# Side-chain swaps in a minibinder for a resolvase helix-turn-helix protein

A tyrosine in a short loop, flanked by a glycine and a threonine, marked one end of an otherwise helical site on the resolvase helix-turn-helix domain protein from Methanococcaceae. A 74-residue minibinder was modelled against this site. All structures and outcomes described here were computed, and none was measured.

Target sequence: MIELKFHRFLKWDEINELVEKAKNTMVVVKLPNSIFNSPKMEYKINFMKQNHIIVEIDNEKRGRNKKINNELKEKILELYKEGYTINQIAEIMKLPKSTLFTNVKQEINEIKTNSKKEELQTITYQYKEYLIKNDLYNPYIETQFMELKVYVDNEDIETAYNKLKEILQYIKTQRKNKK

Starting binder: MREVIELLAKAPYPRDIGKYVRILRIIAELFDEDDAREANEILDEVEAAKSRREKRRAVRRLMRLDRKVEAKNN

Backbone model:
Amino acid sequence: MIELKFHRFLKWDEINELVEKAKNTMVVVKLPNSIFNSPKMEYKINFMKQNHIIVEIDNEKRGRNKKINNELKEKILELYKEGYTINQIAEIMKLPKSTLFTNVKQEINEIKTNSKKEELQTITYQYKEYLIKNDLYNPYIETQFMELKVYVDNEDIETAYNKLKEILQYIKTQRKNKK
Amino acid sequence: MREVIELLAKAPYPRDIGKYVRILRIIAELFDEDDAREANEILDEVEAAKSRREKRRAVRRLMRLDRKVEAKNN
Repeated sequence: MIELKFHRFLKWDEINELVEKAKNTMVVVKLPNSIFNSPKMEYKINFMKQNHIIVEIDNEKRGRNKKINNELKEKILELYKEGYTINQIAEIMKLPKSTLFTNVKQEINEIKTNSKKEELQTITYQYKEYLIKNDLYNPYIETQFMELKVYVDNEDIETAYNKLKEILQYIKTQRKNKK
Repeated sequence: MREVIELLAKAPYPRDIGKYVRILRIIAELFDEDDAREANEILDEVEAAKSRREKRRAVRRLMRLDRKVEAKNN
């Protein structure tokens, strides 16, 4: 059995040589989908089949595009984690911004969500310290911070920020009334 | 607030600087009106800083403001 892969259109000389070989052994020709389905190859493929050559589509994906995209993605995320903006990464890597965003959208959103969680946790700590230090911490406000923590833990970032704004307004009101 | 200002001082990258500036602006909402205004003016200078020296100078001013605000609350 002879198995051959071609990545370009076959010449008649090549086809005639394969037909001669097919007289003595099984011959299999594999072609990319674009070549197999090309009108330029239609007659040549039919001729090969009539002469006992098996012609198949080579469905093996060219792996270079997939490997390059993964390496590209890892580089983009490395730069993003180091603190570069998408605009800066586009300049460094010489890529369009839309190409960058499309490749890493989900991973960047996860990084942004985790950054917002850390931000909320830091602000909450500072607000609690302020209230305790100024003798404004009470069971009501403790309950509000517990609700805020639930929203943060559930990654409900918008609701968490809205609760934080409510807490700030309460603090401002209590400070004004106490003074 | 001092802990966050120290993180800002050490931050080498724009994303980290922007994050800590944002956190400090939200914390500054606890200050009285004049101190909050001063804090936000200093934070504007941090974001506009074109050198490490300019950033350090603004950070030192922010540390002085933090001490002033703490003294008022004690």

In the starting model, the binder's second helix supplied most of the interface. Binder R15 met the target loop around Y84, K19 and R22 formed salt bridges with target E118 and E119, and I23, I26, I27 and L30 lay along the target's helices. Each design was made from the best so far, the incumbent, and compared with it. Swaps always refer to the binder, and every residue numbered 80 or higher belongs to the target.

## Design 1: L30Q and N73H

Together, L30Q and N73H made predicted binding far weaker. L30, on helix 2, had nestled among target Y127, Y130, L168 and I171, whereas N73, on helix 4, had only grazed Y130 and N134. The variant could not be placed reliably. A polar amide in a hydrophobic patch was a plausible cause, but the pair did not separate the two effects. Both swaps were dropped.

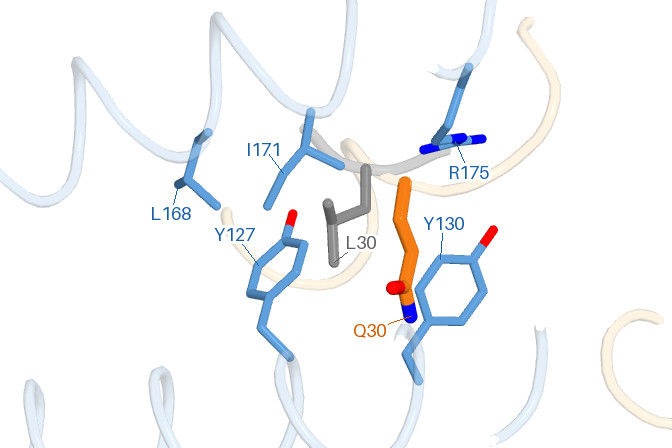
L30Q is shown with target Y127, Y130, L168, I171 and R175, with the old side chain gray, the new one orange and target residues blue. Here and below, any dashes link polar atoms that lie close in one sampled model; a bond that most other predictions lack is treated as absent in the text.

## Design 2: R15Y

When the binder took on R15Y, its predicted engagement with the target was impaired. Near the start of helix 2, R15 had hydrogen-bonded to the backbone of target Y80 and Y84 and rested against Y80 and G83. Tyrosine merely brushed E82 and Y84, and binder Y13 and I23 lost contact with E82 and T122, respectively. A rigid ring probably could not replace arginine's reach and multiple hydrogen-bond donors, and R15 stayed.

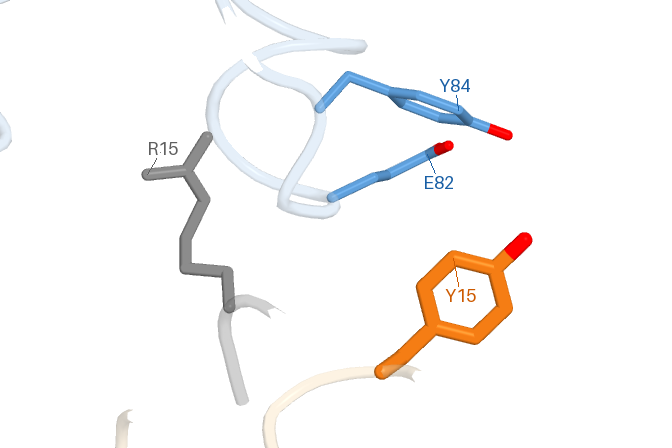
R15Y is shown near target E82 and Y84, with the old binder laid onto the new pose.

## Design 3: N73T

The computed effect of N73T, judged against the incumbent, was essentially neutral. Asparagine had skimmed target Y130 and N134, and threonine skimmed only N134. This peripheral position seemed to contribute little, and the swap was not kept.

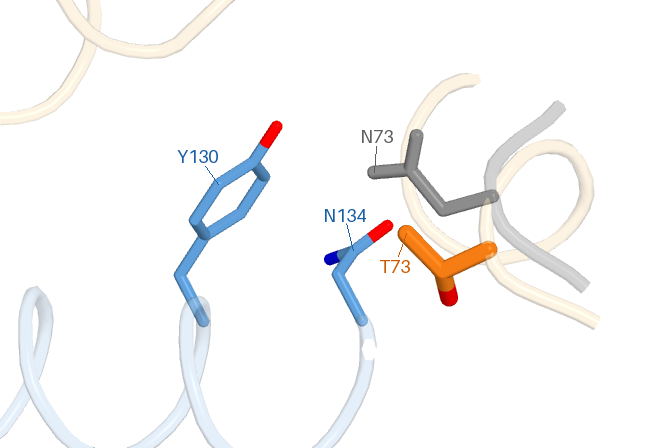
N73T is shown beside target Y130 and N134.

## Design 4: R15K

Carrying R15K, the binder was predicted to attach less firmly. Lysine kept the positive charge and the contact with target G83, but not the hydrogen bonds to the Y80 and Y84 backbone. Binder I23 again parted from T122. The loop apparently needed arginine's broad guanidinium group rather than charge alone, and the incumbent stood.

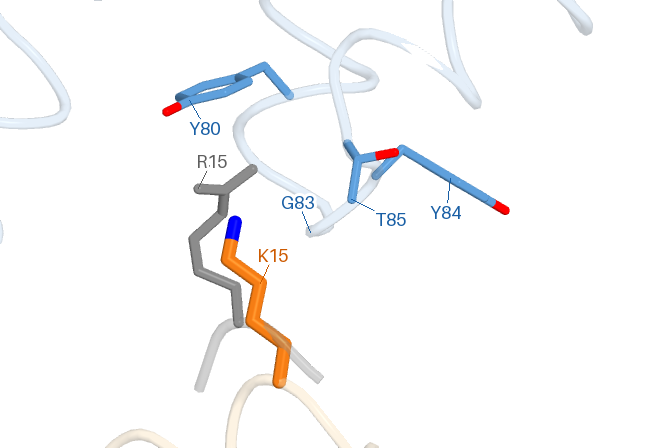
R15K is shown with target Y80, G83, Y84 and T85.

## Design 5: R15W and R22L

The model of R15W with R22L pointed to severely impaired binding. No dependable arrangement of the complex emerged. The swaps removed both the arginine that bonded to the target loop and the one, midway along helix 2, that paired with E119. Either loss could have mattered, and neither swap was kept.

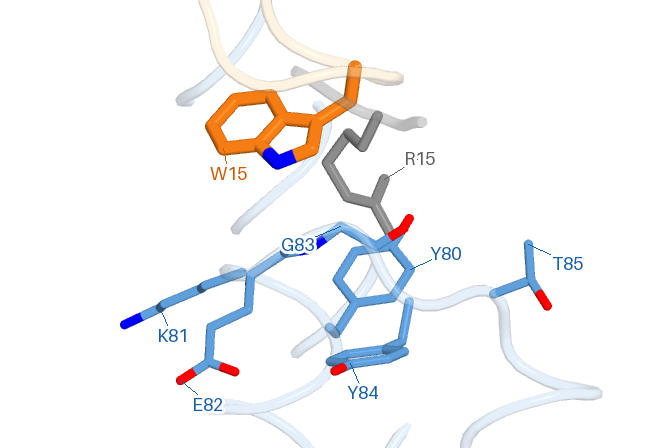
R15W is shown with the target stretch from Y80 to T85.

## Design 6: V4R and E29A

V4R and E29A together made predicted binding weaker. On helix 1, V4 had lightly touched target T122 and Q126, and arginine settled against T122, while binder I23 lost its own contact there. On helix 2, alanine preserved the contact of E29 with L168. Arginine may have displaced I23, or the lost negative charge near target K172 may have mattered. The pair was discarded.

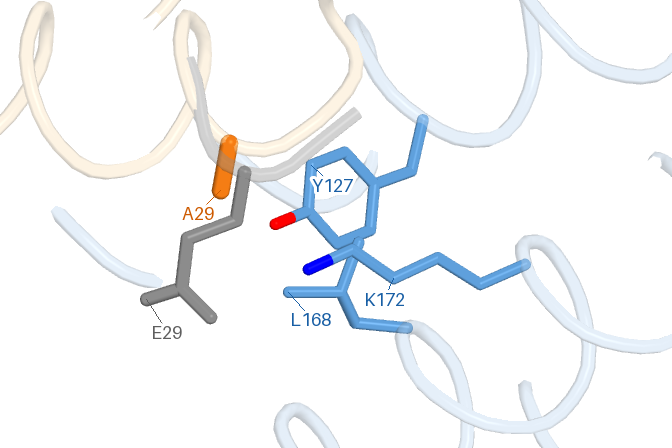
E29A is shown with target Y127, L168 and K172.

## Design 7: P12K and A36K

Once the binder took on P12K and A36K, its predicted engagement was enhanced. Position 12, in the loop before helix 2, made no persistent target contact as either residue. A36, on helix 3, had made none either, and its replacement lay near target K172, a normally unfavorable meeting of positive charges. The contacts did not explain the gain, and neither swap could be credited alone. This design became the incumbent.

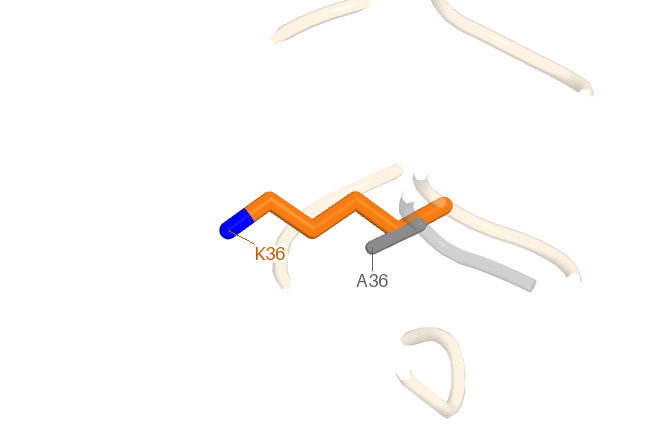
A36K is shown with no target residue close enough to be drawn.

## Design 8: D16N

Against the new incumbent, the computed effect of D16N was an improvement. D16, early in helix 2, had no lasting contact with the target. Asparagine hydrogen-bonded to the backbone of K81 and E82 and lay against G83. Binder Y13 also gained contact with G83 and a hydrogen bond to Y84, although R15 gave up its bond to the Y84 backbone.

Unlike a carboxylate, an amide can donate hydrogen bonds to backbone carbonyls, and it carries no charge to repel E82. Both properties probably helped, and D16N was carried forward.

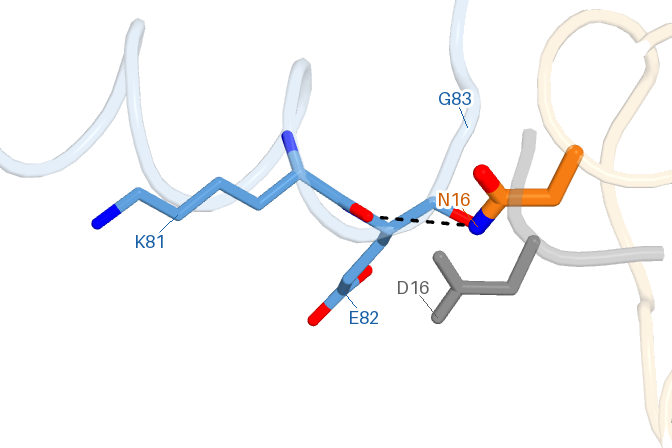
D16N is shown with target K81, E82 and G83.

## Design 9: A48S

Carrying A48S, the binder was expected to attach about as firmly as before. Neither alanine nor serine at this helix 3 position engaged the target, so the added hydroxyl had no partner there. A48 was retained.

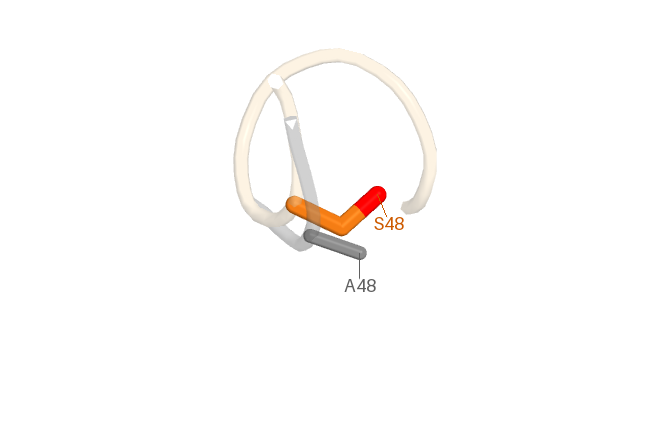
A48S is shown with no target residue within drawing range.

## Design 10: R15Y and L30Y

R15Y and L30Y were modelled together and appeared to impair binding greatly. In the incumbent, R15 bonded to both the backbone and side chain of target Y80, while L30 sat against Y127, Y130 and I171. The double variant had no trustworthy pose. R15Y alone had cost less in design 2, suggesting that L30Y added to the damage, though the background had since changed. Both were dropped.

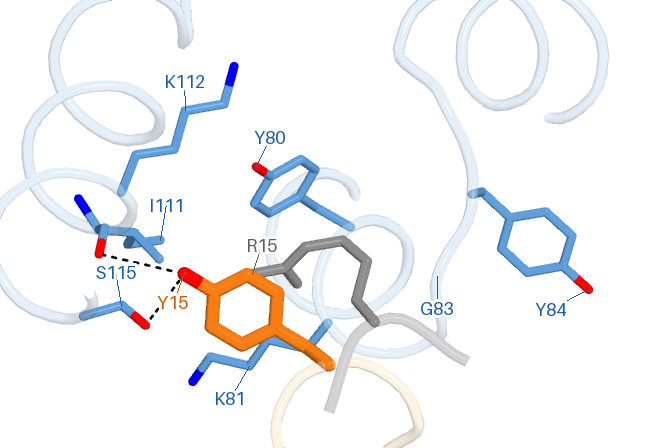
R15Y is shown with target Y80, K81, G83, Y84, I111, K112 and S115.

## Design 11: L30F

L30F made predicted binding far weaker. The model could no longer settle on a placement for the binder, and this time position 30 alone had changed. Phenylalanine is hydrophobic like leucine, so the space among target Y127, Y130 and I171 probably selected for size and shape too. That reading also fitted the paired designs containing bulky tyrosine and polar, unbranched glutamine. L30 stayed.

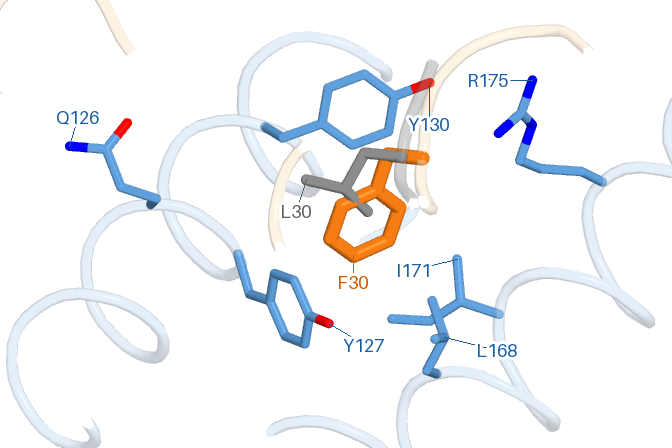
L30F is shown with target Q126, Y127, Y130, L168, I171 and R175.

## Design 12: R15K

When the current incumbent took on R15K, its predicted engagement was impaired. Lysine retained a hydrogen bond to the target Y80 backbone and contact with G83. It lost arginine's bond to the Y80 side chain, its contacts with Y84 and T85, and the main-chain bond to G83. Binder P14 and N16 also slipped from Q88 and G83, respectively. Arginine seemed to steady its neighbors as well, and it was retained.

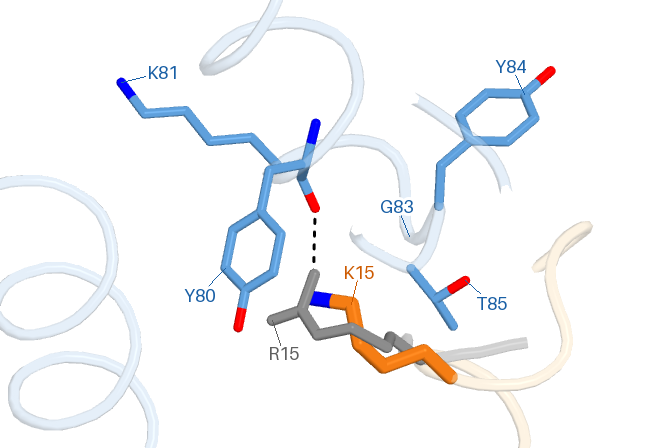
R15K is shown with target Y80, K81, G83, Y84 and T85.

## Design 13: N16K

The computed effect of N16K, relative to the incumbent, was roughly neutral. Lysine kept the hydrogen bond to the target K81 backbone and the contact with G83, and it leaned on E82 instead of bonding to its backbone. Position 16 thus seemed to accept either a neutral or a positive donor. N16 remained.

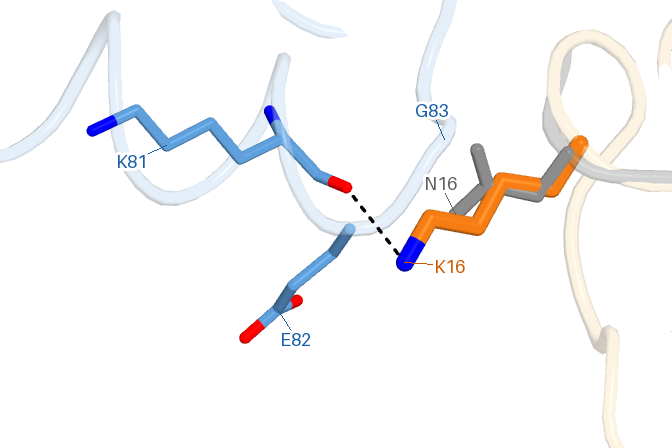
N16K is shown with target K81, E82 and G83.

## Design 14: I26A

Carrying I26A, the binder was predicted to attach more firmly. In helix 2, alanine kept both the contact with target I123 and the main-chain hydrogen bond to Y127. One turn away, binder I23 gained contact with T122 and I123, while hydrogen bonds from binder M1 to Q126 and from K19 to S115 lapsed. The smaller side chain may have let the helix seat more closely, and alanine also favors helical structure. I26A joined the incumbent.

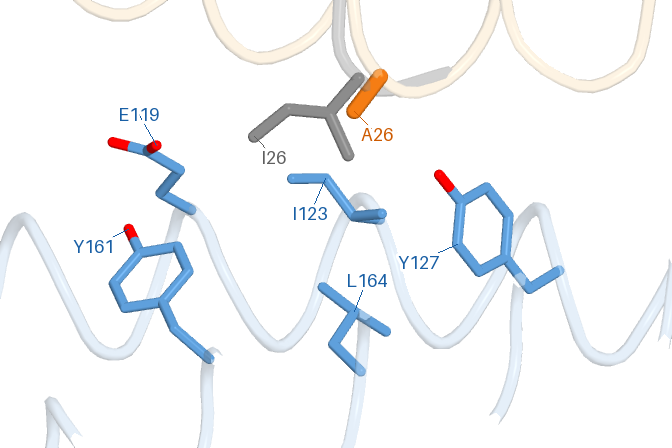
I26A is shown with target E119, I123, Y127, Y161 and L164.

## Design 15: Y13G

Modelled next, Y13G appeared to enhance binding. In the loop before helix 2, tyrosine had covered target E82, G83 and Y84 and hydrogen-bonded to Y84. Glycine exchanged all this for a main-chain hydrogen bond with E82. Binder K19 came to rest against S115 and E119, while R15 lost contact with Y84. Glycine's small size and flexibility probably let the two backbones meet, and the swap was kept.

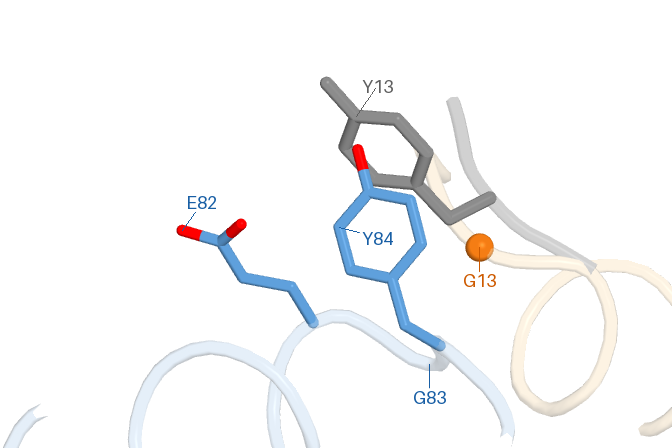
Y13G is shown with target E82, G83 and Y84.

## Design 16: P14Y

P14Y made predicted binding little different. At the start of helix 2, proline had rested against target Y84 and Q88. Tyrosine still touched Q88, and its backbone hydrogen-bonded to G83 and Q88. Binder K12 and R15 gained contacts around Y84, but G13 lost its bond to E82, N16 its bond to K81, and K19 its close fit against S115. Gains and losses apparently cancelled, and P14 stayed.

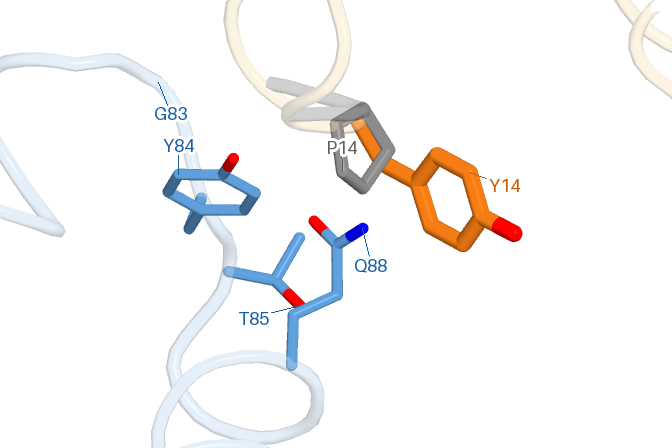
P14Y is shown with target G83, Y84, T85 and Q88.

## Design 17: G13V and K19L

When the binder took on G13V and K19L, its predicted engagement was impaired. Valine touched target E82 and G83 but lacked glycine's main-chain bond. On helix 2, leucine kept only the contact with E119, losing lysine's salt bridge to E118 and hydrogen bond to S115. Binder P14 and R15 also shed contacts around the loop. Each swap removed polar interactions, so the blame could not be assigned, and both were discarded.

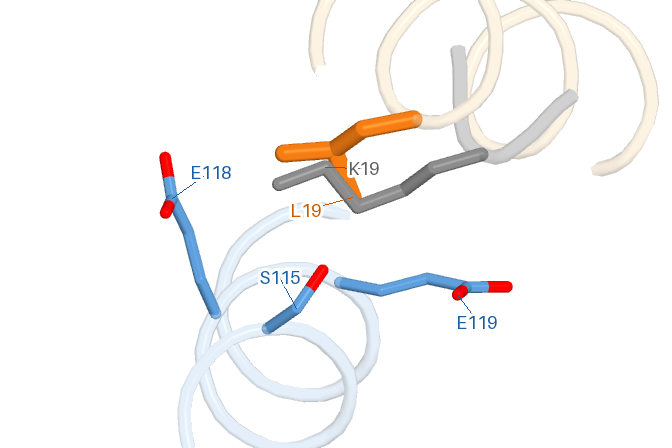
K19L is shown with target S115, E118 and E119.

## Design 18: K12N

Judged against the incumbent, the computed effect of K12N was about neutral. Both residues at this loop position only brushed target E82 and Y84, suggesting that a positive charge mattered little there. K12 remained.

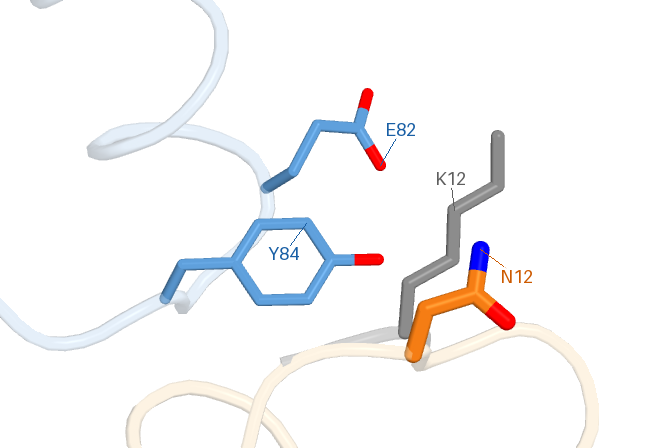
K12N is shown near target E82 and Y84.

## The resulting binder

Design 15 was the best overall, carrying P12K, Y13G, D16N, I26A and A36K. Its predicted binding was far better than that of the starting binder, and its interface was modelled with confidence.

Final binder: MREVIELLAKAKGPRNIGKYVRILRAIAELFDEDDKREANEILDEVEAAKSRREKRRAVRRLMRLDRKVEAKNN

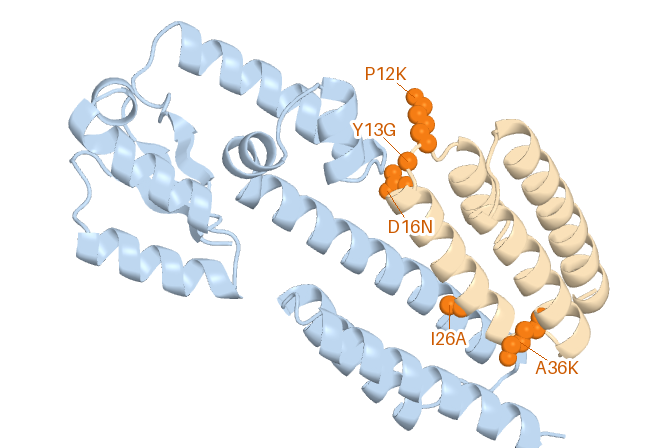
The whole final complex is shown with the target pale blue, the binder pale orange and side chains that differ from the start as orange spheres.

## What the predictions favored

The target favored a binder helix held at both ends. At the target's Y80 to T85 segment, the models preferred arginine at binder position 15, a hydrogen-bond donor such as asparagine or lysine at 16, and glycine at 13. At the other end, they preferred leucine at 30, against target Y127, Y130 and I171.

Between these anchors, positive side chains at binder 19 and 22 complemented target E118 and E119, although neither was tested alone. Binder I23 and I27 supplied nonpolar contact with T122, I123 and Q126, alanine outperformed isoleucine at 26, and E29 paired with K172. Positions 12, 14, 48 and 73 tolerated the single swaps tried.

The predictions argued against replacing R15, even with lysine, and against aspartate at 16 or an aromatic ring at 30. Bulk at 13 and 26 was also best avoided, since at both positions the smaller residue gave stronger predicted binding.